The target is the transcriptional regulator MntR from Pseudomonadota.

Target sequence: MTSPTLPQPPAPDERAGEDTQAARHASARAGRASAVLEDYVELIDDLLREHGEARPTDLARRLGVSHATAIKSIARLKALNLAHSRPYRGVFLTPEGHALADKVRTRHRVVVDLLKAVGVPPDVAESDAEGLEHHVSDATLEAFANFLRRG

Starting antibody Fv, with the heavy chain (HC) and light chain (LC) each numbered sequentially: VH: EVQLVESGGGLVQPGGSLRLSCAASGFTFSDYQIHWVRQAPGKGLEWVASIYSPSDKTSYADSVKGRFTISADTSKNTAYLQMNSLRAEDTAVYYCARSFYYESRFLGKSSFTYIDYWGQGTLVTVSS VL: DIQMTQSPSSLSASVGDRVTITCRASQSINYNLAWYQQKPGKAPKLLIYSADLLQSGVPSRFSGSRSGTDFTLTISSLQPEDFATYYCQQYYGLPFTFGQGTKVEIK

All structures and binding effects described here are computed predictions, not measurements.

## Mutant 1: HC Arg105 to Asp

Changing HC Arg105 to Asp in CDR-H3 is predicted to weaken binding greatly. The arginine forms salt bridges with an acidic cluster on the target: Asp39, Glu42, Glu130 and Glu133. Aspartate would put a negative charge among those carboxylates, so repulsion is a likely cause, although the mutant cannot be placed reliably on the target. The starting design remains the parent sequence.

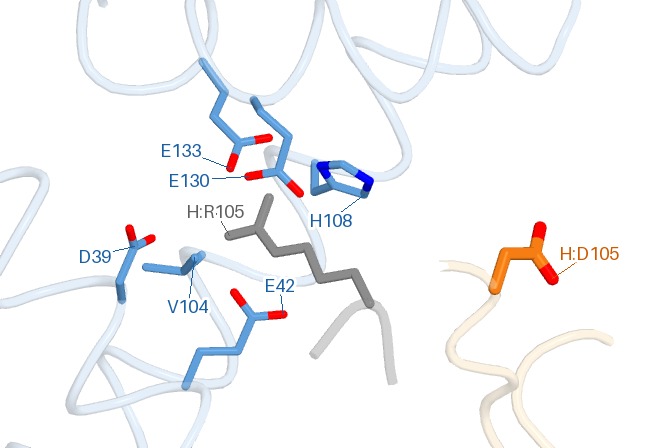
HC Arg105 to Asp on the parent pose, with the old side chain gray, the new one orange, and target residues including Asp39, Glu42, Glu130 and Glu133 blue. Each close-up shows one of several predicted models, with close polar atoms joined by dashes; the discussion ignores those that don't recur across predictions.

## Mutant 2: HC Ser111 to Ile

With HC Ser111 to Ile, also in CDR-H3, the modelled interaction gets stronger. Serine hydrogen-bonds to target Glu50, whereas isoleucine rests against both Arg49 and Glu50. Charged side chains have nonpolar stems, and covering them may be worth more than the lost hydrogen bond. This mutant becomes the parent sequence.

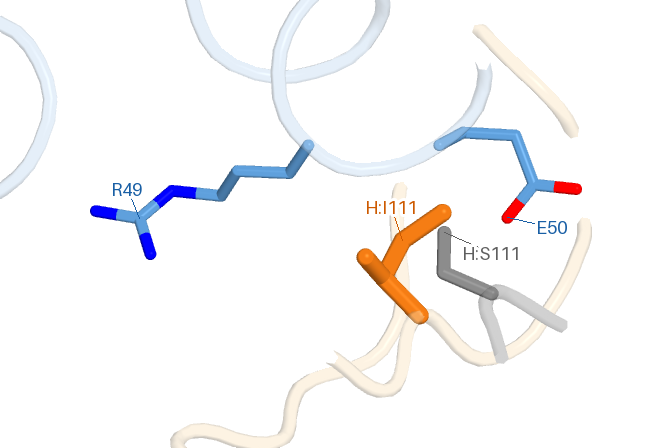
HC Ser111 to Ile beside target Arg49 and Glu50.

## Mutant 3: HC Tyr102 to Glu, HC Leu107 to Ala

Combining HC Tyr102 to Glu with HC Leu107 to Ala gives a mutant predicted to bind far more weakly. In the parent's CDR-H3, the tyrosine hydrogen-bonds to target Asp46 and target Arg105, while the leucine nestles against target Asp46, Leu47, Glu50 and Arg62. No dependable pose emerges. Glutamate may repel target Asp46 and alanine may leave a gap, but their effects cannot be separated. Neither is kept.

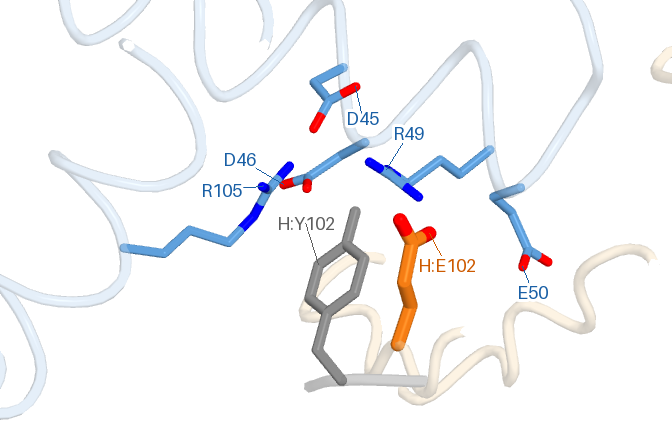
HC Tyr102 to Glu on the parent pose, near target Asp46, Arg49 and Arg105.

## Mutant 4: HC Asp31 to Thr, LC Tyr92 to Lys

Together, HC Asp31 to Thr and LC Tyr92 to Lys are predicted to strengthen binding. Neither old residue holds a steady contact in the parent sequence, although HC Asp31 pairs with target Arg109 in the starting model. The new CDR-H1 threonine lies against target Thr106 and Arg109, and the CDR-L3 lysine forms a salt bridge with target Glu50 and a hydrogen bond to its backbone. Either could supply the gain, and both are carried forward.

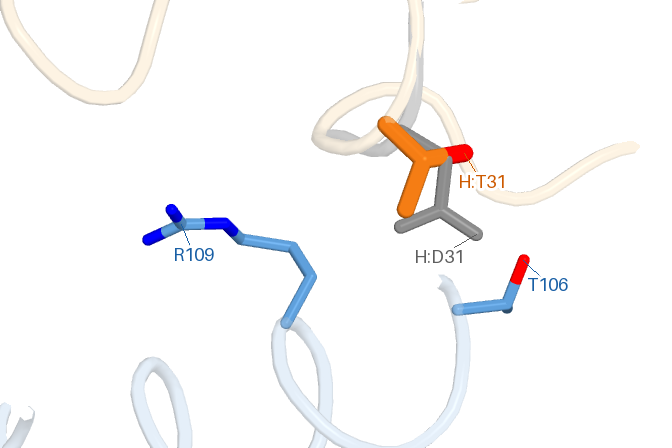
HC Asp31 to Thr near target Thr106 and Arg109, with the parent overlaid on the new pose.

## Mutant 5: HC Arg105 to Asn, HC Ile111 to Lys

The modelled interaction gets much weaker with HC Arg105 to Asn plus HC Ile111 to Lys. Short, neutral asparagine cannot reproduce the salt bridges to target Asp39, Glu42 and Glu130, and lysine may fit target Arg49 and Glu50 less well than isoleucine does. The mutant's placement is too uncertain to check either idea, and the parent sequence stays.

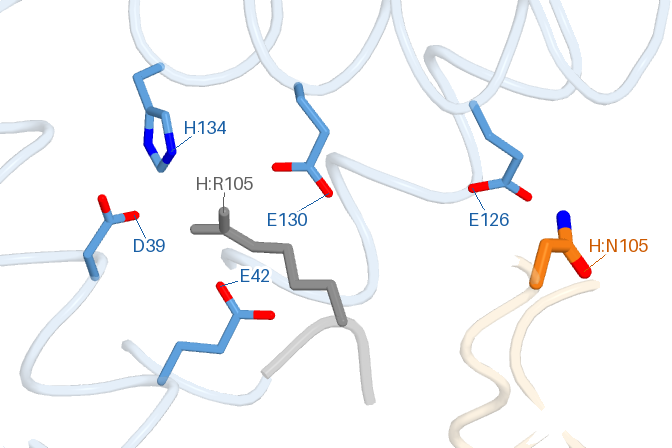
HC Arg105 to Asn on the parent pose, near target Asp39, Glu42 and Glu130.

## Mutant 6: HC Tyr102 to Leu, HC Phe106 to Gly

Pairing HC Tyr102 to Leu with HC Phe106 to Gly is predicted to weaken binding sharply. Leucine lacks the tyrosine's hydrogen-bonding hydroxyl. Glycine removes the ring that covers target Asp39, Glu42, Leu43 and Leu63, and may also loosen CDR-H3. Either loss could explain why no convincing pose appears. Both changes are dropped.

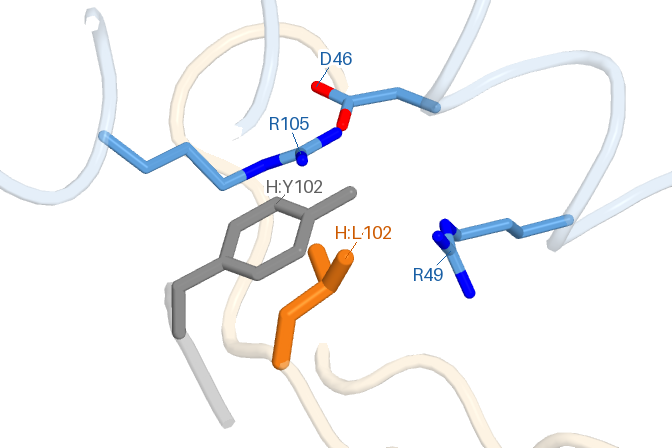
HC Tyr102 to Leu with target Asp46, Arg49 and Arg105.

## Mutant 7: HC Ile111 to Glu

The HC Ile111 to Glu mutant is predicted to bind more weakly. Isoleucine's packing against target Arg49 and Glu50 disappears, and glutamate finds no lasting partner. Nearby, HC Lys109 loses its salt bridge to target Glu50, suggesting that an extra acid disturbs this patch. New packing elsewhere apparently does not compensate, so isoleucine stays.

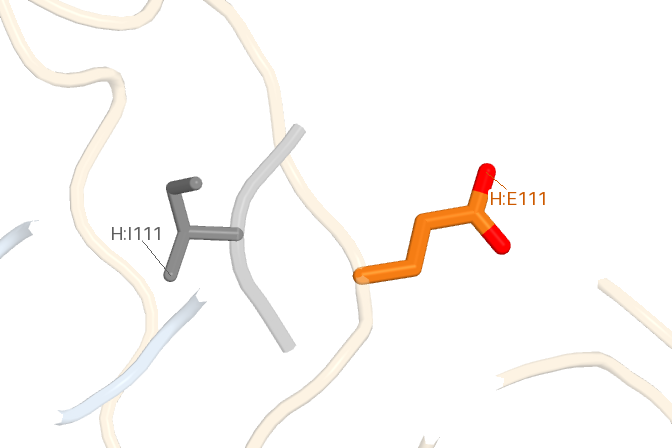
HC Ile111 to Glu, with the parent overlaid on the new pose and no target residue close enough to draw.

## Mutant 8: HC Leu107 to Gly, HC Thr113 to Tyr

With HC Leu107 to Gly and HC Thr113 to Tyr, predicted binding becomes far weaker. Glycine gives up the side chain that sits against target Leu47 and its neighbours, while tyrosine may be too bulky where the CDR-H3 threonine meets target Arg49. There is no reliable pose to inspect, and neither change is tested alone. The parent sequence is retained.

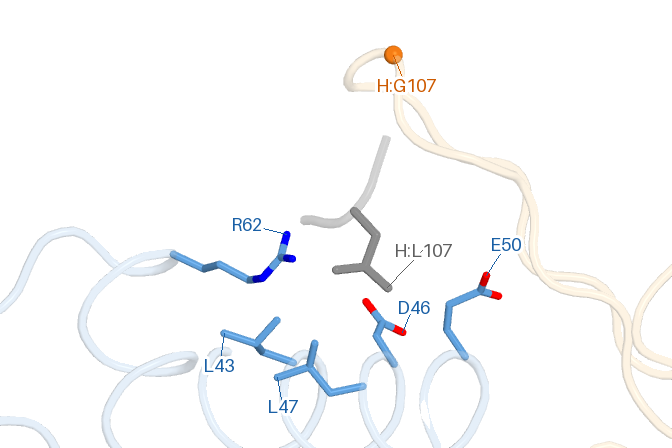
HC Leu107 to Gly on the parent pose, near target Asp46, Leu47, Glu50 and Arg62.

## Mutant 9: LC Asn32 to Asp

LC Asn32 to Asp, in CDR-L1, makes the modelled interaction weaker. Asparagine hydrogen-bonds to the backbone of target Arg49, while aspartate only grazes that residue. An amide can donate a hydrogen bond to a backbone carbonyl and a carboxylate cannot, which plausibly explains the difference between such similar shapes. Asparagine stays.

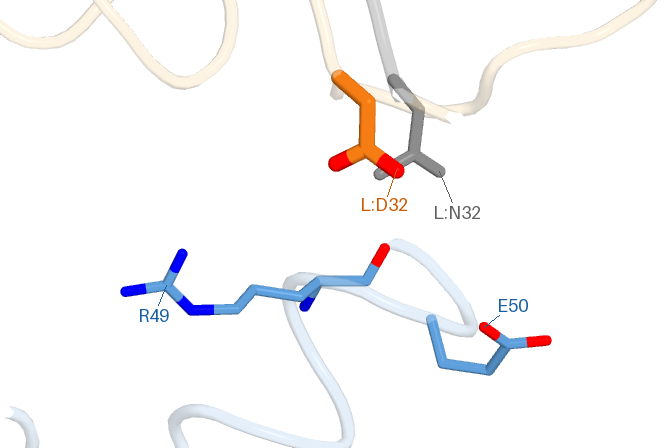
LC Asn32 to Asp beside target Arg49 and Glu50.

## Mutant 10: HC Phe106 to Trp

Changing HC Phe106 to Trp leaves predicted binding about the same. Tryptophan covers target Asp39, Glu42, Leu43 and Leu63 just as phenylalanine does, and its backbone adds a hydrogen bond to target Arg62. The site seems to accept a larger aromatic ring without rewarding it, and the parent sequence keeps phenylalanine.

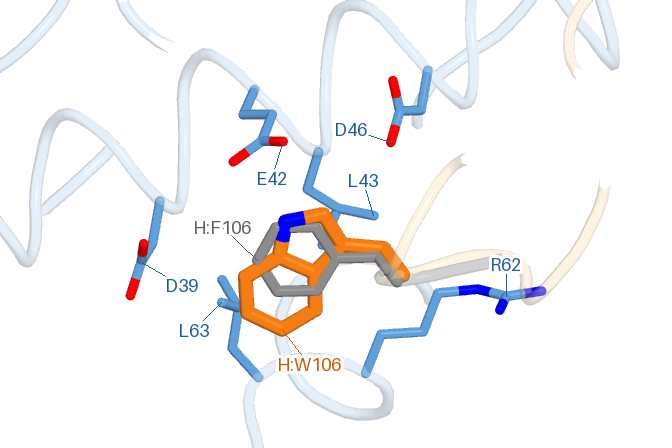
HC Phe106 to Trp among target Asp39, Glu42, Leu43, Arg62 and Leu63.

## Mutant 11: HC Pro54 to Lys, HC Thr113 to Ser

A mutant carrying HC Pro54 to Lys and HC Thr113 to Ser is predicted to bind more tightly. The CDR-H2 proline has no stable contact, but lysine reaches target Asp113 to form a salt bridge and lies along target Arg109, despite their like charges. Serine gives up most of threonine's contact with target Arg49. The new salt bridge is a plausible contributor, though the pairing prevents assigning credit. Both changes enter the parent sequence.

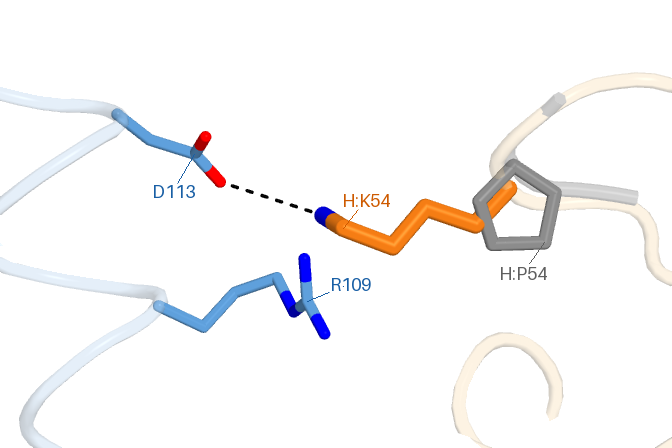
HC Pro54 to Lys near target Arg109 and Asp113, with the parent overlaid on the new pose.

## Mutant 12: HC Ser104 to Asn, LC Tyr31 to Ser

HC Ser104 to Asn together with LC Tyr31 to Ser is predicted to weaken binding greatly. The CDR-H3 asparagine preserves the hydrogen bond to target Asp46, but the CDR-L1 serine loses the tyrosine's packing against target Gly52 and Arg89. The binder also shifts on the target. Lost aromatic support or crowding by the larger asparagine could be responsible, and neither change is kept.

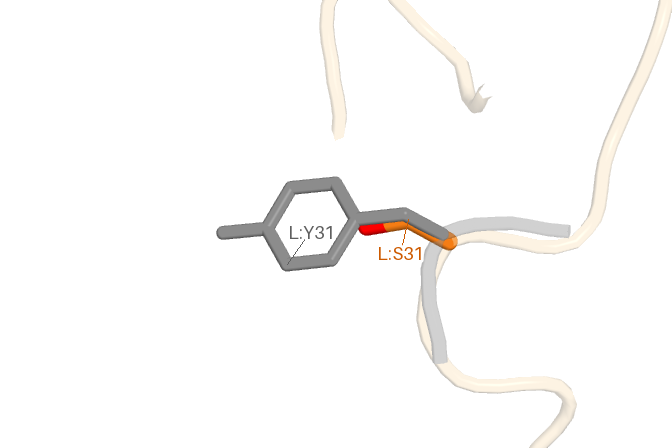
LC Tyr31 to Ser, with the parent overlaid on the new pose and no target residue near enough to show.

## Mutant 13: HC Thr58 to Lys, HC Ile111 to Thr

The modelled interaction gets far weaker with HC Thr58 to Lys and HC Ile111 to Thr. HC position 58, in CDR-H2, makes no persistent target contact with either side chain. HC Thr111 only brushes target Arg49 and Glu50, and HC Leu107 loses contact with target Leu47. Looser packing fits the direction of the result, but the contacts do not fully explain its size. The parent sequence stands.

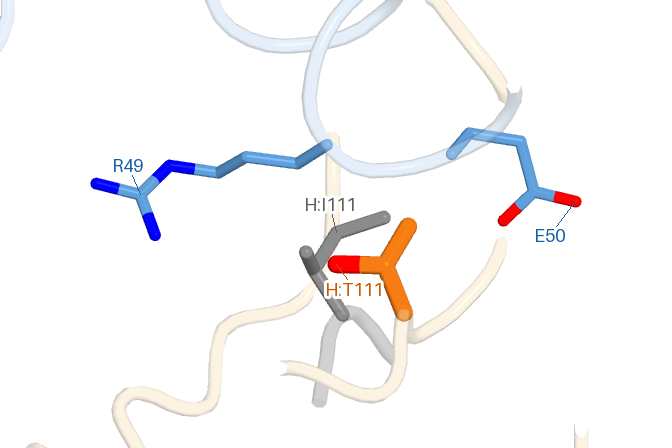
HC Ile111 to Thr beside target Arg49 and Glu50.

## Mutant 14: HC Phe106 to Pro

With HC Phe106 to Pro, the antibody is predicted to bind much more weakly. Proline is unlikely to cover target Asp39, Glu42, Leu43 and Leu63 as either aromatic ring does, and its constrained backbone may distort CDR-H3. No trustworthy pose is found, and the change is discarded.

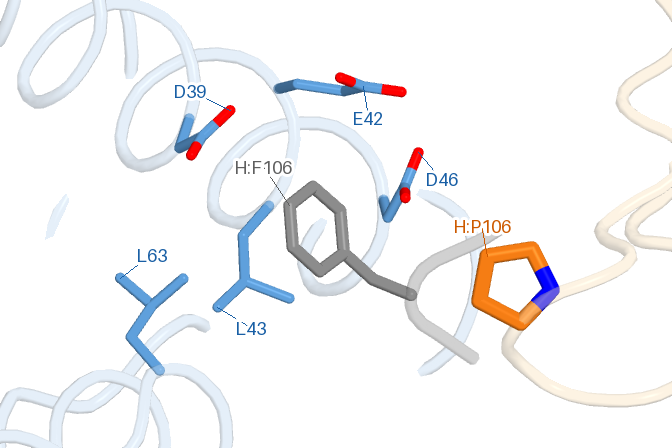
HC Phe106 to Pro on the parent pose, near target Asp39, Glu42, Leu43 and Leu63.

## What the predictions favor

The best design is mutant 11, which carries HC Asp31 to Thr, HC Pro54 to Lys, HC Ser111 to Ile, HC Thr113 to Ser and LC Tyr92 to Lys. It is predicted to bind far more tightly than the starting design, with moderate confidence in the modelled interface.

Final sequence: VH: EVQLVESGGGLVQPGGSLRLSCAASGFTFSTYQIHWVRQAPGKGLEWVASIYSKSDKTSYADSVKGRFTISADTSKNTAYLQMNSLRAEDTAVYYCARSFYYESRFLGKSIFSYIDYWGQGTLVTVSS VL: DIQMTQSPSSLSASVGDRVTITCRASQSINYNLAWYQQKPGKAPKLLIYSADLLQSGVPSRFSGSRSGTDFTLTISSLQPEDFATYYCQQYKGLPFTFGQGTKVEIK

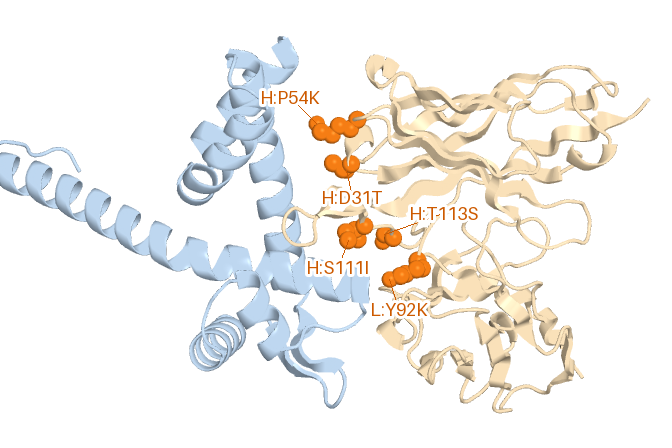
The final complex, with the target pale blue, the binder pale orange and side chains that differ from the start as orange spheres.

Against MntR, the predictions favor an interface carried by CDR-H3. The clearest preferences are arginine at HC 105 for the target's acidic cluster, an aromatic ring at HC 106 over target Leu43 and Leu63, and nonpolar isoleucine at HC 111 against target Arg49 and Glu50. A hydrogen-bonding tyrosine at HC 102, a bulky aliphatic residue at HC 107 and an aromatic ring at LC 31 also look useful, though that evidence comes from paired changes.

Around this core, the models favor a hydrogen-bond donor at LC 32 and are consistent with a benefit from matched charges: HC Lys54 with target Asp113, HC Lys109 and LC Lys92 with target Glu50, and LC Asp52 with target Arg86 and Arg89. They argue against acidic residues at HC 105, HC 111 or LC 32, proline at HC 106, and trimming the large side chains that CDR-H3 lays against the target.